# Fitting a Minibinder to a DUF433 Protein

Our target is a DUF433 domain-containing protein from Cyanophyceae, the cyanobacteria, and the sequence here may be just one domain of it. The site is a largely helical surface, which we approach with an 81-residue minibinder.

Here is the target: MKRDSNMARLSDRTADACIAGTRIPVWVLVNARSNLGISESQLLYDYPTLTAIDLANAWIYAQVNPEEIATAIQENEAD

And here is the starting binder: SPSPMLVLASQLASGEIDKEEAREGIKKGDVNEAVRILQLYVEVYKRLLKILEPDSDQAKQIKENLKITKELLEEAKARAS

Modelled complex:
Amino acid sequence: MKRDSNMARLSDRTADACIAGTRIPVWVLVNARSNLGISESQLLYDYPTLTAIDLANAWIYAQVNPEEIATAIQENEAD
Amino acid sequence: SPSPMLVLASQLASGEIDKEEAREGIKKGDVNEAVRILQLYVEVYKRLLKILEPDSDQAKQIKENLKITKELLEEAKARAS
Repeated sequence: MKRDSNMARLSDRTADACIAGTRIPVWVLVNARSNLGISESQLLYDYPTLTAIDLANAWIYAQVNPEEIATAIQENEAD
Repeated sequence: SPSPMLVLASQLASGEIDKEEAREGIKKGDVNEAVRILQLYVEVYKRLLKILEPDSDQAKQIKENLKITKELLEEAKARAS
């Protein structure tokens, strides 16, 4: 079964942009890689439903929407 | 209707890129932004390909997407110059 494009997958009902079909928010992946130092290989291992194309789409989404992703990370770090 | 850059990104992000739909997004949008997005996908695809098993279905798909993305990048660069 082919996976849909990240734009279609980002129409999830959650408040955060997500990889469709996985319910993994883009900000979670960005935070893991950028702030927690988790490699792309480890991300693919840790999230078995996540494909390499999903990661590419997450990274591009974050590059195009840097303020949204930064805000999502900040809001989830604050209590 | 989606923006031209959203159309382009949707194709590059797909499991099966429709080149003509991607070209439409490039043609209707800001060609310099299109070059930037295409360059980002090329670099990300190259990096991911290094960590995937060479014979895997994912590696095959990334190779195919990378080939098409590079072709579109050269077309966009030619229009930008």

Every structure and effect you will meet is a prediction, and none rests on a binding measurement.

Let's get our bearings. The target offers a nonpolar patch made of Ala52, Ile53, Leu55, Ala56, Trp59 and Ile60, accompanied by the polar Glu40, Asn57 and Gln63. The binder lays helix 3 across it, with support from the following loop, helix 4 and a little of helix 1. Each trial mutates the best design so far, which we'll call the current lead, and is judged against it.

## Trial 1: L48T

We begin with L48T, in binder helix 3, and it ranks far worse. Leu48 nestles among the target's Glu40, Ala52, Leu55 and Ala56, whereas the threonine variant has no reliably modelled pose. A short, polar side chain probably cannot fill that space, and leucine stays.

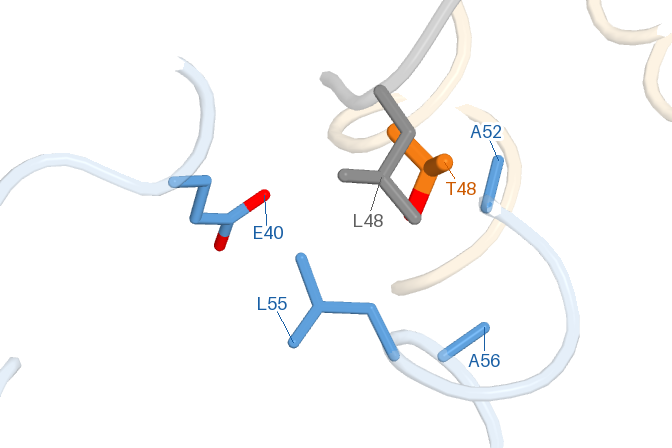
L48T, with the old side chain in gray, the new one in orange, and target Glu40, Ala52, Leu55 and Ala56 in blue. Throughout, dashed lines are the polar contacts of just the one model drawn; the discussion ignores those that don't recur across predictions.

## Trial 2: S10A

S10A, in helix 1, is predicted to improve binding. Ser10 only grazes the target's Ser5 and Met7, and alanine makes no lasting contact, so the interface doesn't explain the gain. Alanine's preference for helices might. We carry S10A forward.

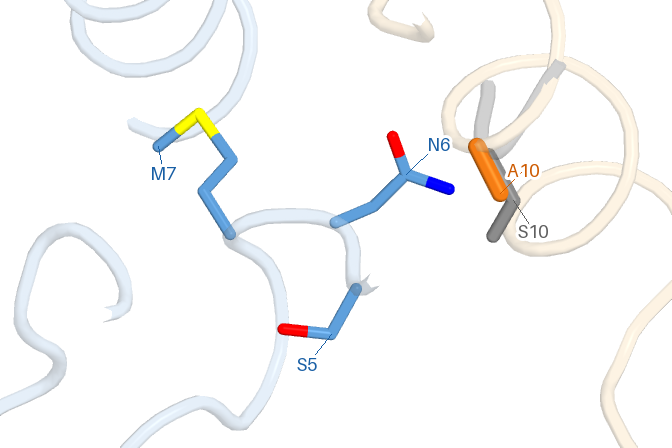
S10A beside target Ser5, Asn6 and Met7.

## Trial 3: Y41W and Q61I

Now take Y41W in helix 3 with Q61I in helix 4: the pair is far inferior by the score. Tyr41 rests on target Ala56 and Ile60 and hydrogen-bonds to Asn57. Tryptophan touches the same residues but loses the bond, while binder position 61 meets target Ile53 either way. The lost bond is a suspect, although we can't separate the two mutations.

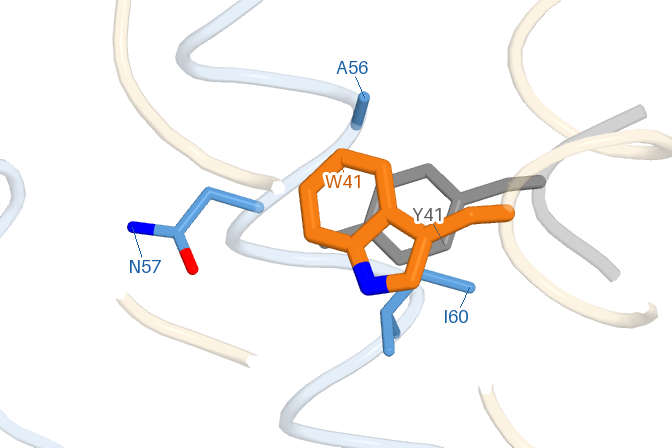
Y41W with target Ala56, Asn57 and Ile60.

## Trial 4: L6A and L52I

L6A in helix 1, together with L52I in the loop after helix 3, ranks worse. Neither residue at position 6 holds a contact with the target, and isoleucine still sits on target Ala52. Binder Tyr41, however, loses its packing on target Ala56, which suggests a subtle change in how the binder is seated.

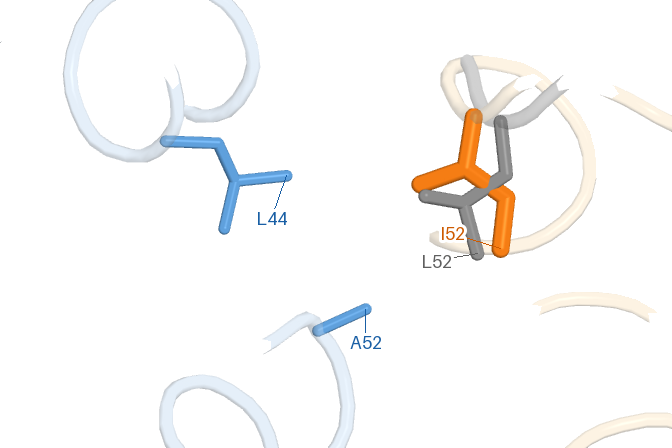
L52I near target Leu44 and Ala52.

## Trial 5: R47N and Q61I

Combining R47N in helix 3 with Q61I is predicted to impair binding severely. Arg47 forms a salt bridge with target Glu40, which the shorter, neutral asparagine cannot replace. Ile61 keeps the contact with target Ile53. Binder Tyr45 and Gln58 gain some packing, but Leu40, Tyr41 and Leu48 each lose some.

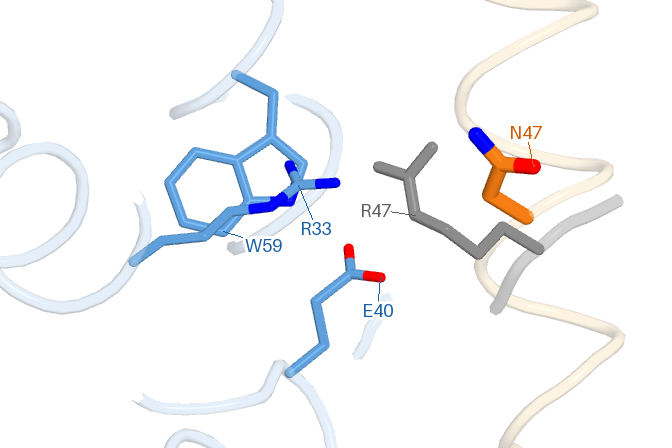
R47N with target Arg33, Glu40 and Trp59.

## Trial 6: L6F and I37E

L6F in helix 1 and I37E in helix 3 are predicted to be tolerated, ranking about level with the current lead. Unlike leucine, Phe6 reaches target Met7, Ile60 and Tyr61, while position 37 still only brushes Ile60 and Val64. The binder shifts and picks up other contacts, including a hydrogen bond from its Ser14 to target Asn57, but its Leu48 leaves target Glu40. So added contacts need not mean a better design, and neither mutation is kept.

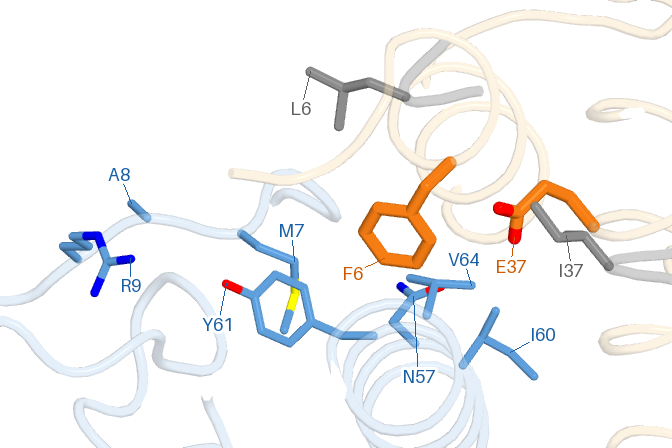
L6F and I37E among target residues including Met7, Ile60, Tyr61 and Val64.

## Trial 7: R47N

Here is R47N by itself, and it ranks far worse. The salt bridge disappears and the pose moves, parting binder Leu40 from target Ile60, Tyr41 from Ala56, and Leu48 from Glu40. This mutation therefore does harm without Q61I. Arg47 seems to hold helix 3 in place, despite lying near the target's positively charged Arg33.

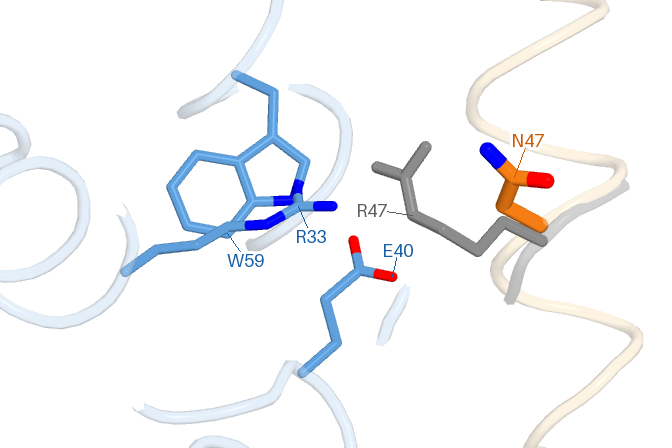
R47N alongside target Arg33, Glu40 and Trp59.

## Trial 8: L40Y

L40Y, in helix 3, is predicted to be highly damaging. Leucine lies against target Ile60 and Gln63; with tyrosine, no trustworthy pose emerges. The ring may be too bulky here, though we have no new contacts to check that against.

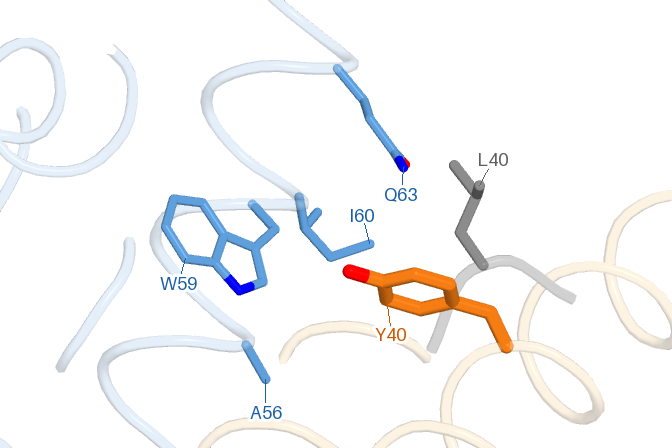
L40Y with target Ala56, Trp59, Ile60 and Gln63.

## Trial 9: S14T and L48Y

With S14T in helix 1 and L48Y in helix 3, the design is far inferior by the score. Position 14 gives up its faint touch on target Asn6 and Ile53. Tyr48 hydrogen-bonds to target Glu40 and Trp59 and trades Ala56 for Leu55. But notice the cost: binder Val44 comes off Trp59, and binder Ile62 off Ala52. The larger ring plausibly pries neighbouring contacts apart.

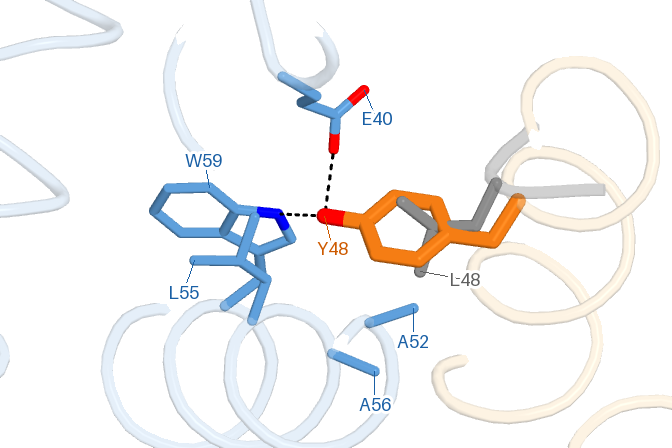
L48Y amid target Glu40, Ala52, Leu55, Ala56 and Trp59.

## Trial 10: A10S and R47E

Next, A10S restores the original serine while R47E reverses a charge, and the result ranks far worse. Ser10 merely skims target Arg3. Glu47 has no stable partner and is presumably repelled by target Glu40. Helix 3 sheds the same packing as with R47N, which points to position 47, though undoing S10A may contribute.

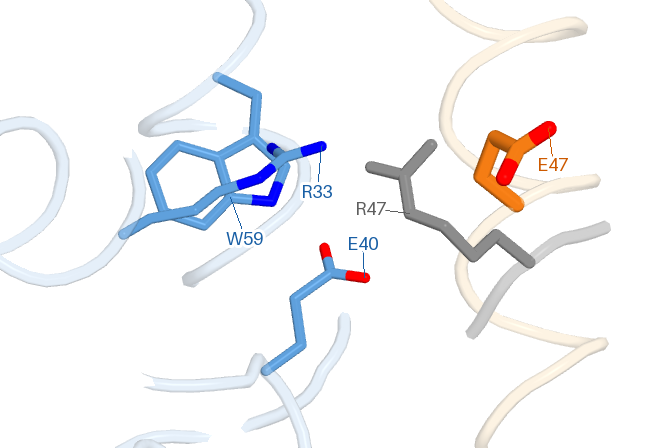
R47E near target Arg33, Glu40 and Trp59.

## Trial 11: L52W

The loop mutation L52W is predicted to impair binding greatly. The binder's Leu52 normally leans on the target's Ala52, and the tryptophan variant cannot be placed with confidence. There may be no room for so large a side chain.

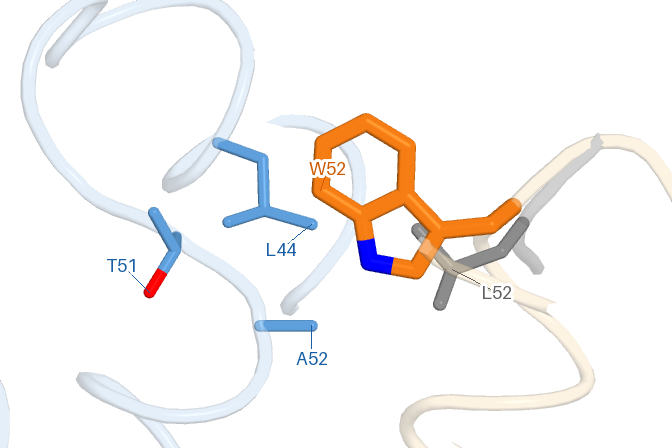
L52W laid onto the earlier design's pose, with target Leu44, Thr51 and Ala52.

## Trial 12: Y41K and N65Y

Y41K in helix 3 plus N65Y in helix 4 ranks about the same as the current lead. Lysine retains target Ile60 but loses Ala56 and the hydrogen bond to Asn57. Meanwhile, Tyr65 settles onto target Ile53, which asparagine hardly reaches. A gain may be offsetting a loss, and the current lead stands.

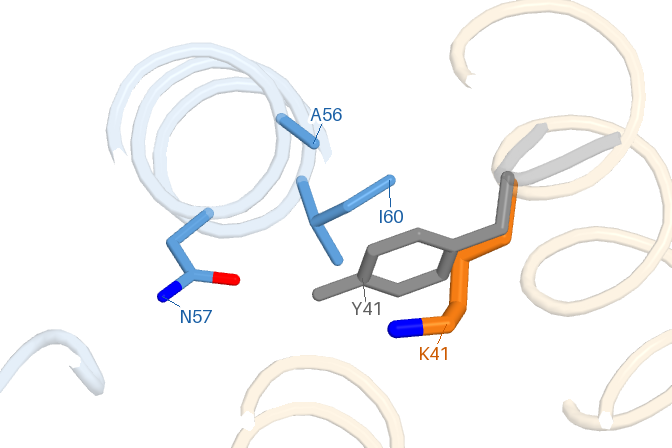
Y41K beside target Ala56, Asn57 and Ile60.

## Trial 13: L40N and I51Y

L40N and I51Y, both in helix 3, are together predicted to be very damaging. In the current lead, Leu40 meets target Ile60 and Gln63, and Ile51 meets target Glu40 and Ser41. The variant yields no dependable pose, so we can't tell whether the polar amide, the bulky ring or both are responsible.

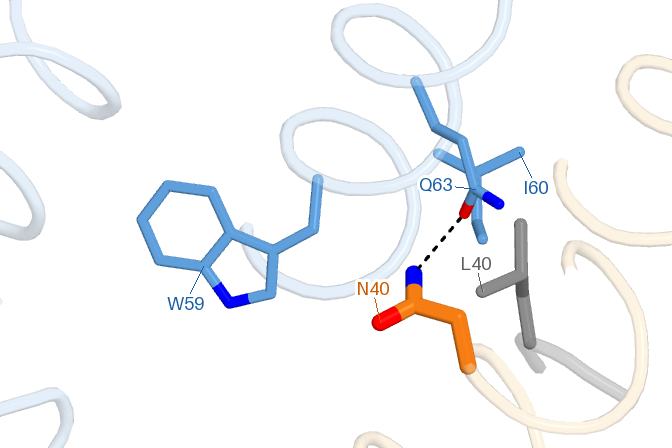
L40N with target Trp59, Ile60 and Gln63.

## Trial 14: L48F and L52I

L48F and L52I keep both positions hydrophobic, and the pair ranks far worse. Phe48 preserves leucine's contacts and adds target Leu55, but Ile52 only grazes target Leu44 and Ala52. Binder Gln58 gains packing on Ala52 while Ile62 loses it, a loss we also saw with Tyr48. Shape appears to matter here as well as hydrophobicity.

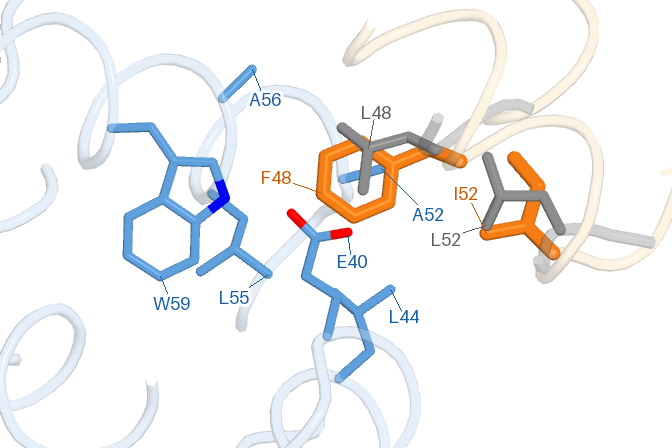
L48F and L52I with target Glu40, Leu44, Ala52, Leu55, Ala56 and Trp59.

## Trial 15: L40Q

L40Q is inferior by the score. Glutamine forms a hydrogen bond to target Gln63 in place of leucine's packing on Ile60 and Gln63. Perhaps that bond doesn't repay the cost of drawing a flexible, polar side chain out of water.

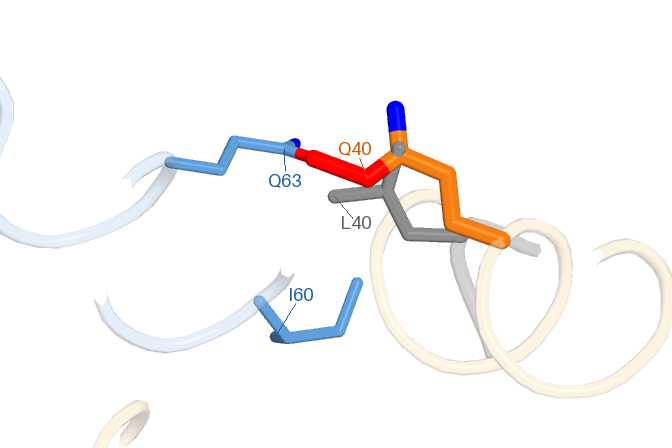
L40Q next to target Ile60 and Gln63.

## Trial 16: Y41F

Y41F removes just a hydroxyl group, and it ranks far worse. The ring still touches target Ile60, but the bond to Asn57 and the packing on Ala56 are gone. The hydroxyl likely anchors the ring. Lys41 manages without that bond in trial 12, but it is a flexible side chain and has Tyr65 for company.

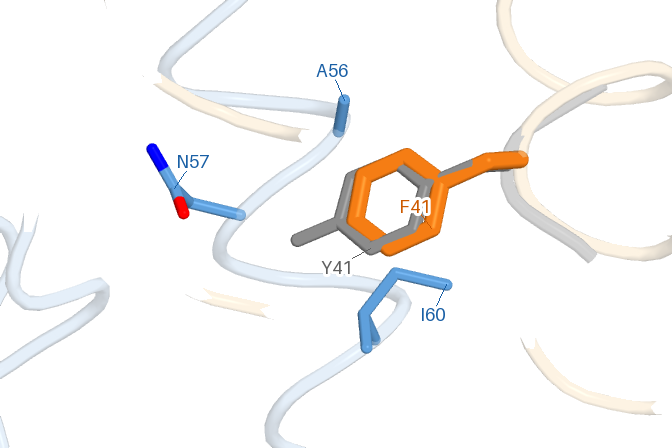
Y41F with target Ala56, Asn57 and Ile60.

## Trial 17: A13L and L52S

A13L in helix 1 with L52S in the loop is predicted to impair binding sharply. Ala13 lightly touches target Asn6, Ile53 and Asn57, and Leu52 covers target Ala52. The variant has no convincing pose. Crowding at position 13 and lost packing at 52 are both possible causes.

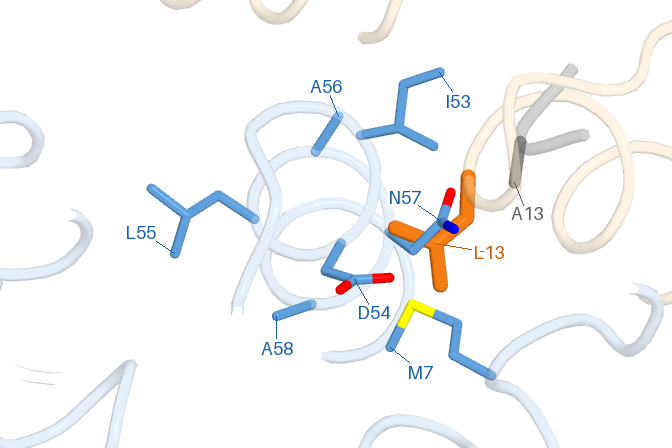
A13L laid onto the earlier design's pose, with target residues including Met7, Ile53 and Asn57.

## Trial 18: A9L

A9L, in helix 1, is predicted to be advantageous. Alanine has no persistent target contact, and leucine just reaches the target's Ile60. That nonpolar touch is too light to be a full explanation. A9L joins S10A in the current lead.

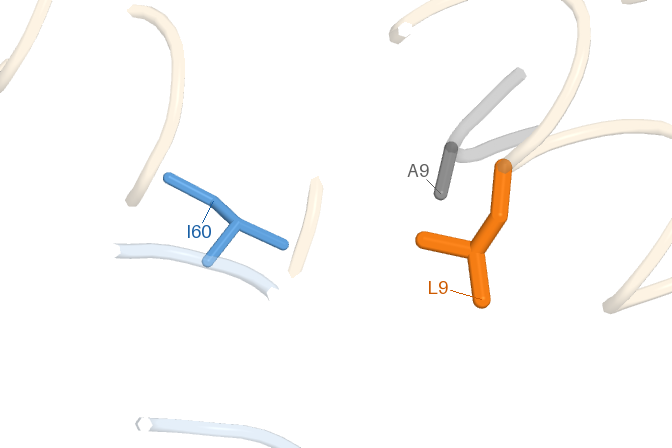
A9L near target Ile60.

## Trial 19: N32K and L40G

N32K with L40G, both in helix 3, is superior by the score. Position 32 has no regular target contact before or after. Glycine gives up most of leucine's contact with target Ile60 and Gln63, and binder Leu48 loses target Ala56, but binder Arg36 gains a backbone hydrogen bond to Gln63. Removing the side chain may let the helix settle closer, although neither mutation is tested alone. Both are kept.

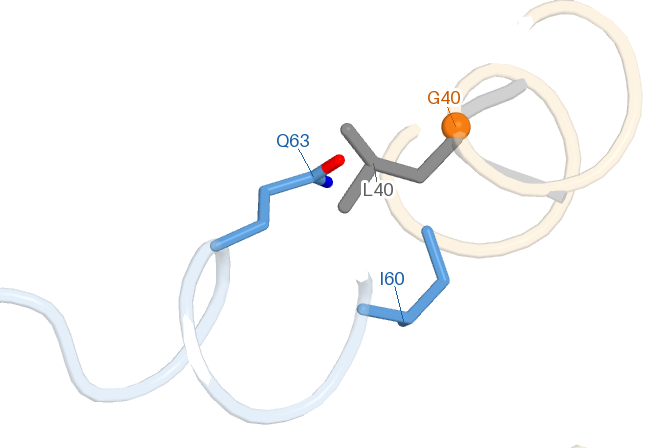
L40G, with the old binder laid onto the new pose, beside target Ile60 and Gln63.

## What this target wants

The best design overall carries A9L, S10A, N32K and L40G. It ranks far better than the start, and its interface is predicted with confidence.

Here is its sequence: SPSPMLVLLAQLASGEIDKEEAREGIKKGDVKEAVRILQGYVEVYKRLLKILEPDSDQAKQIKENLKITKELLEEAKARAS

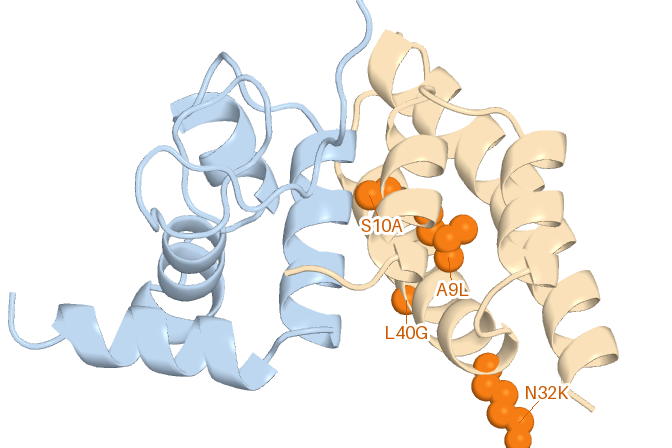
The whole final complex, with the target pale blue, the binder pale orange, and side chains that differ from the start as orange spheres.

So what should you take away? The predictions favor preserving the middle of the interface. On the binder, that means arginine at 47 for the salt bridge to target Glu40, tyrosine at 41 to cover Ala56 and Ile60 while bonding to Asn57, and leucines at 48 and 52 around target Ala52. Binder Val44, Tyr45, Ile51, Gln61 and Ile62 extend the packing, and Gln58 hydrogen-bonds to the target's backbone at Ala52, though none of these is mutated on its own.

The predicted gains come at the edges, from Leu9 and Ala10 in helix 1 and from Gly40 paired with Lys32. In the final model, binder Ala10 lies on target Met7, Leu6 on Tyr61 and Val64, and Ile37 on Val64, while Ser14 bonds to Asn57 and Arg36 to Gln63.

As for what to avoid, the predictions disfavor losing the positive charge at binder position 47, threonine at 48, phenylalanine at 41, tryptophan at 52, and tyrosine or glutamine at 40. Aromatic rings at 48 also fare poorly, though they are seen only in pairs. Above all, the predictions favor a helix 3 that stays well seated over extra contacts gained by disturbing its neighbours.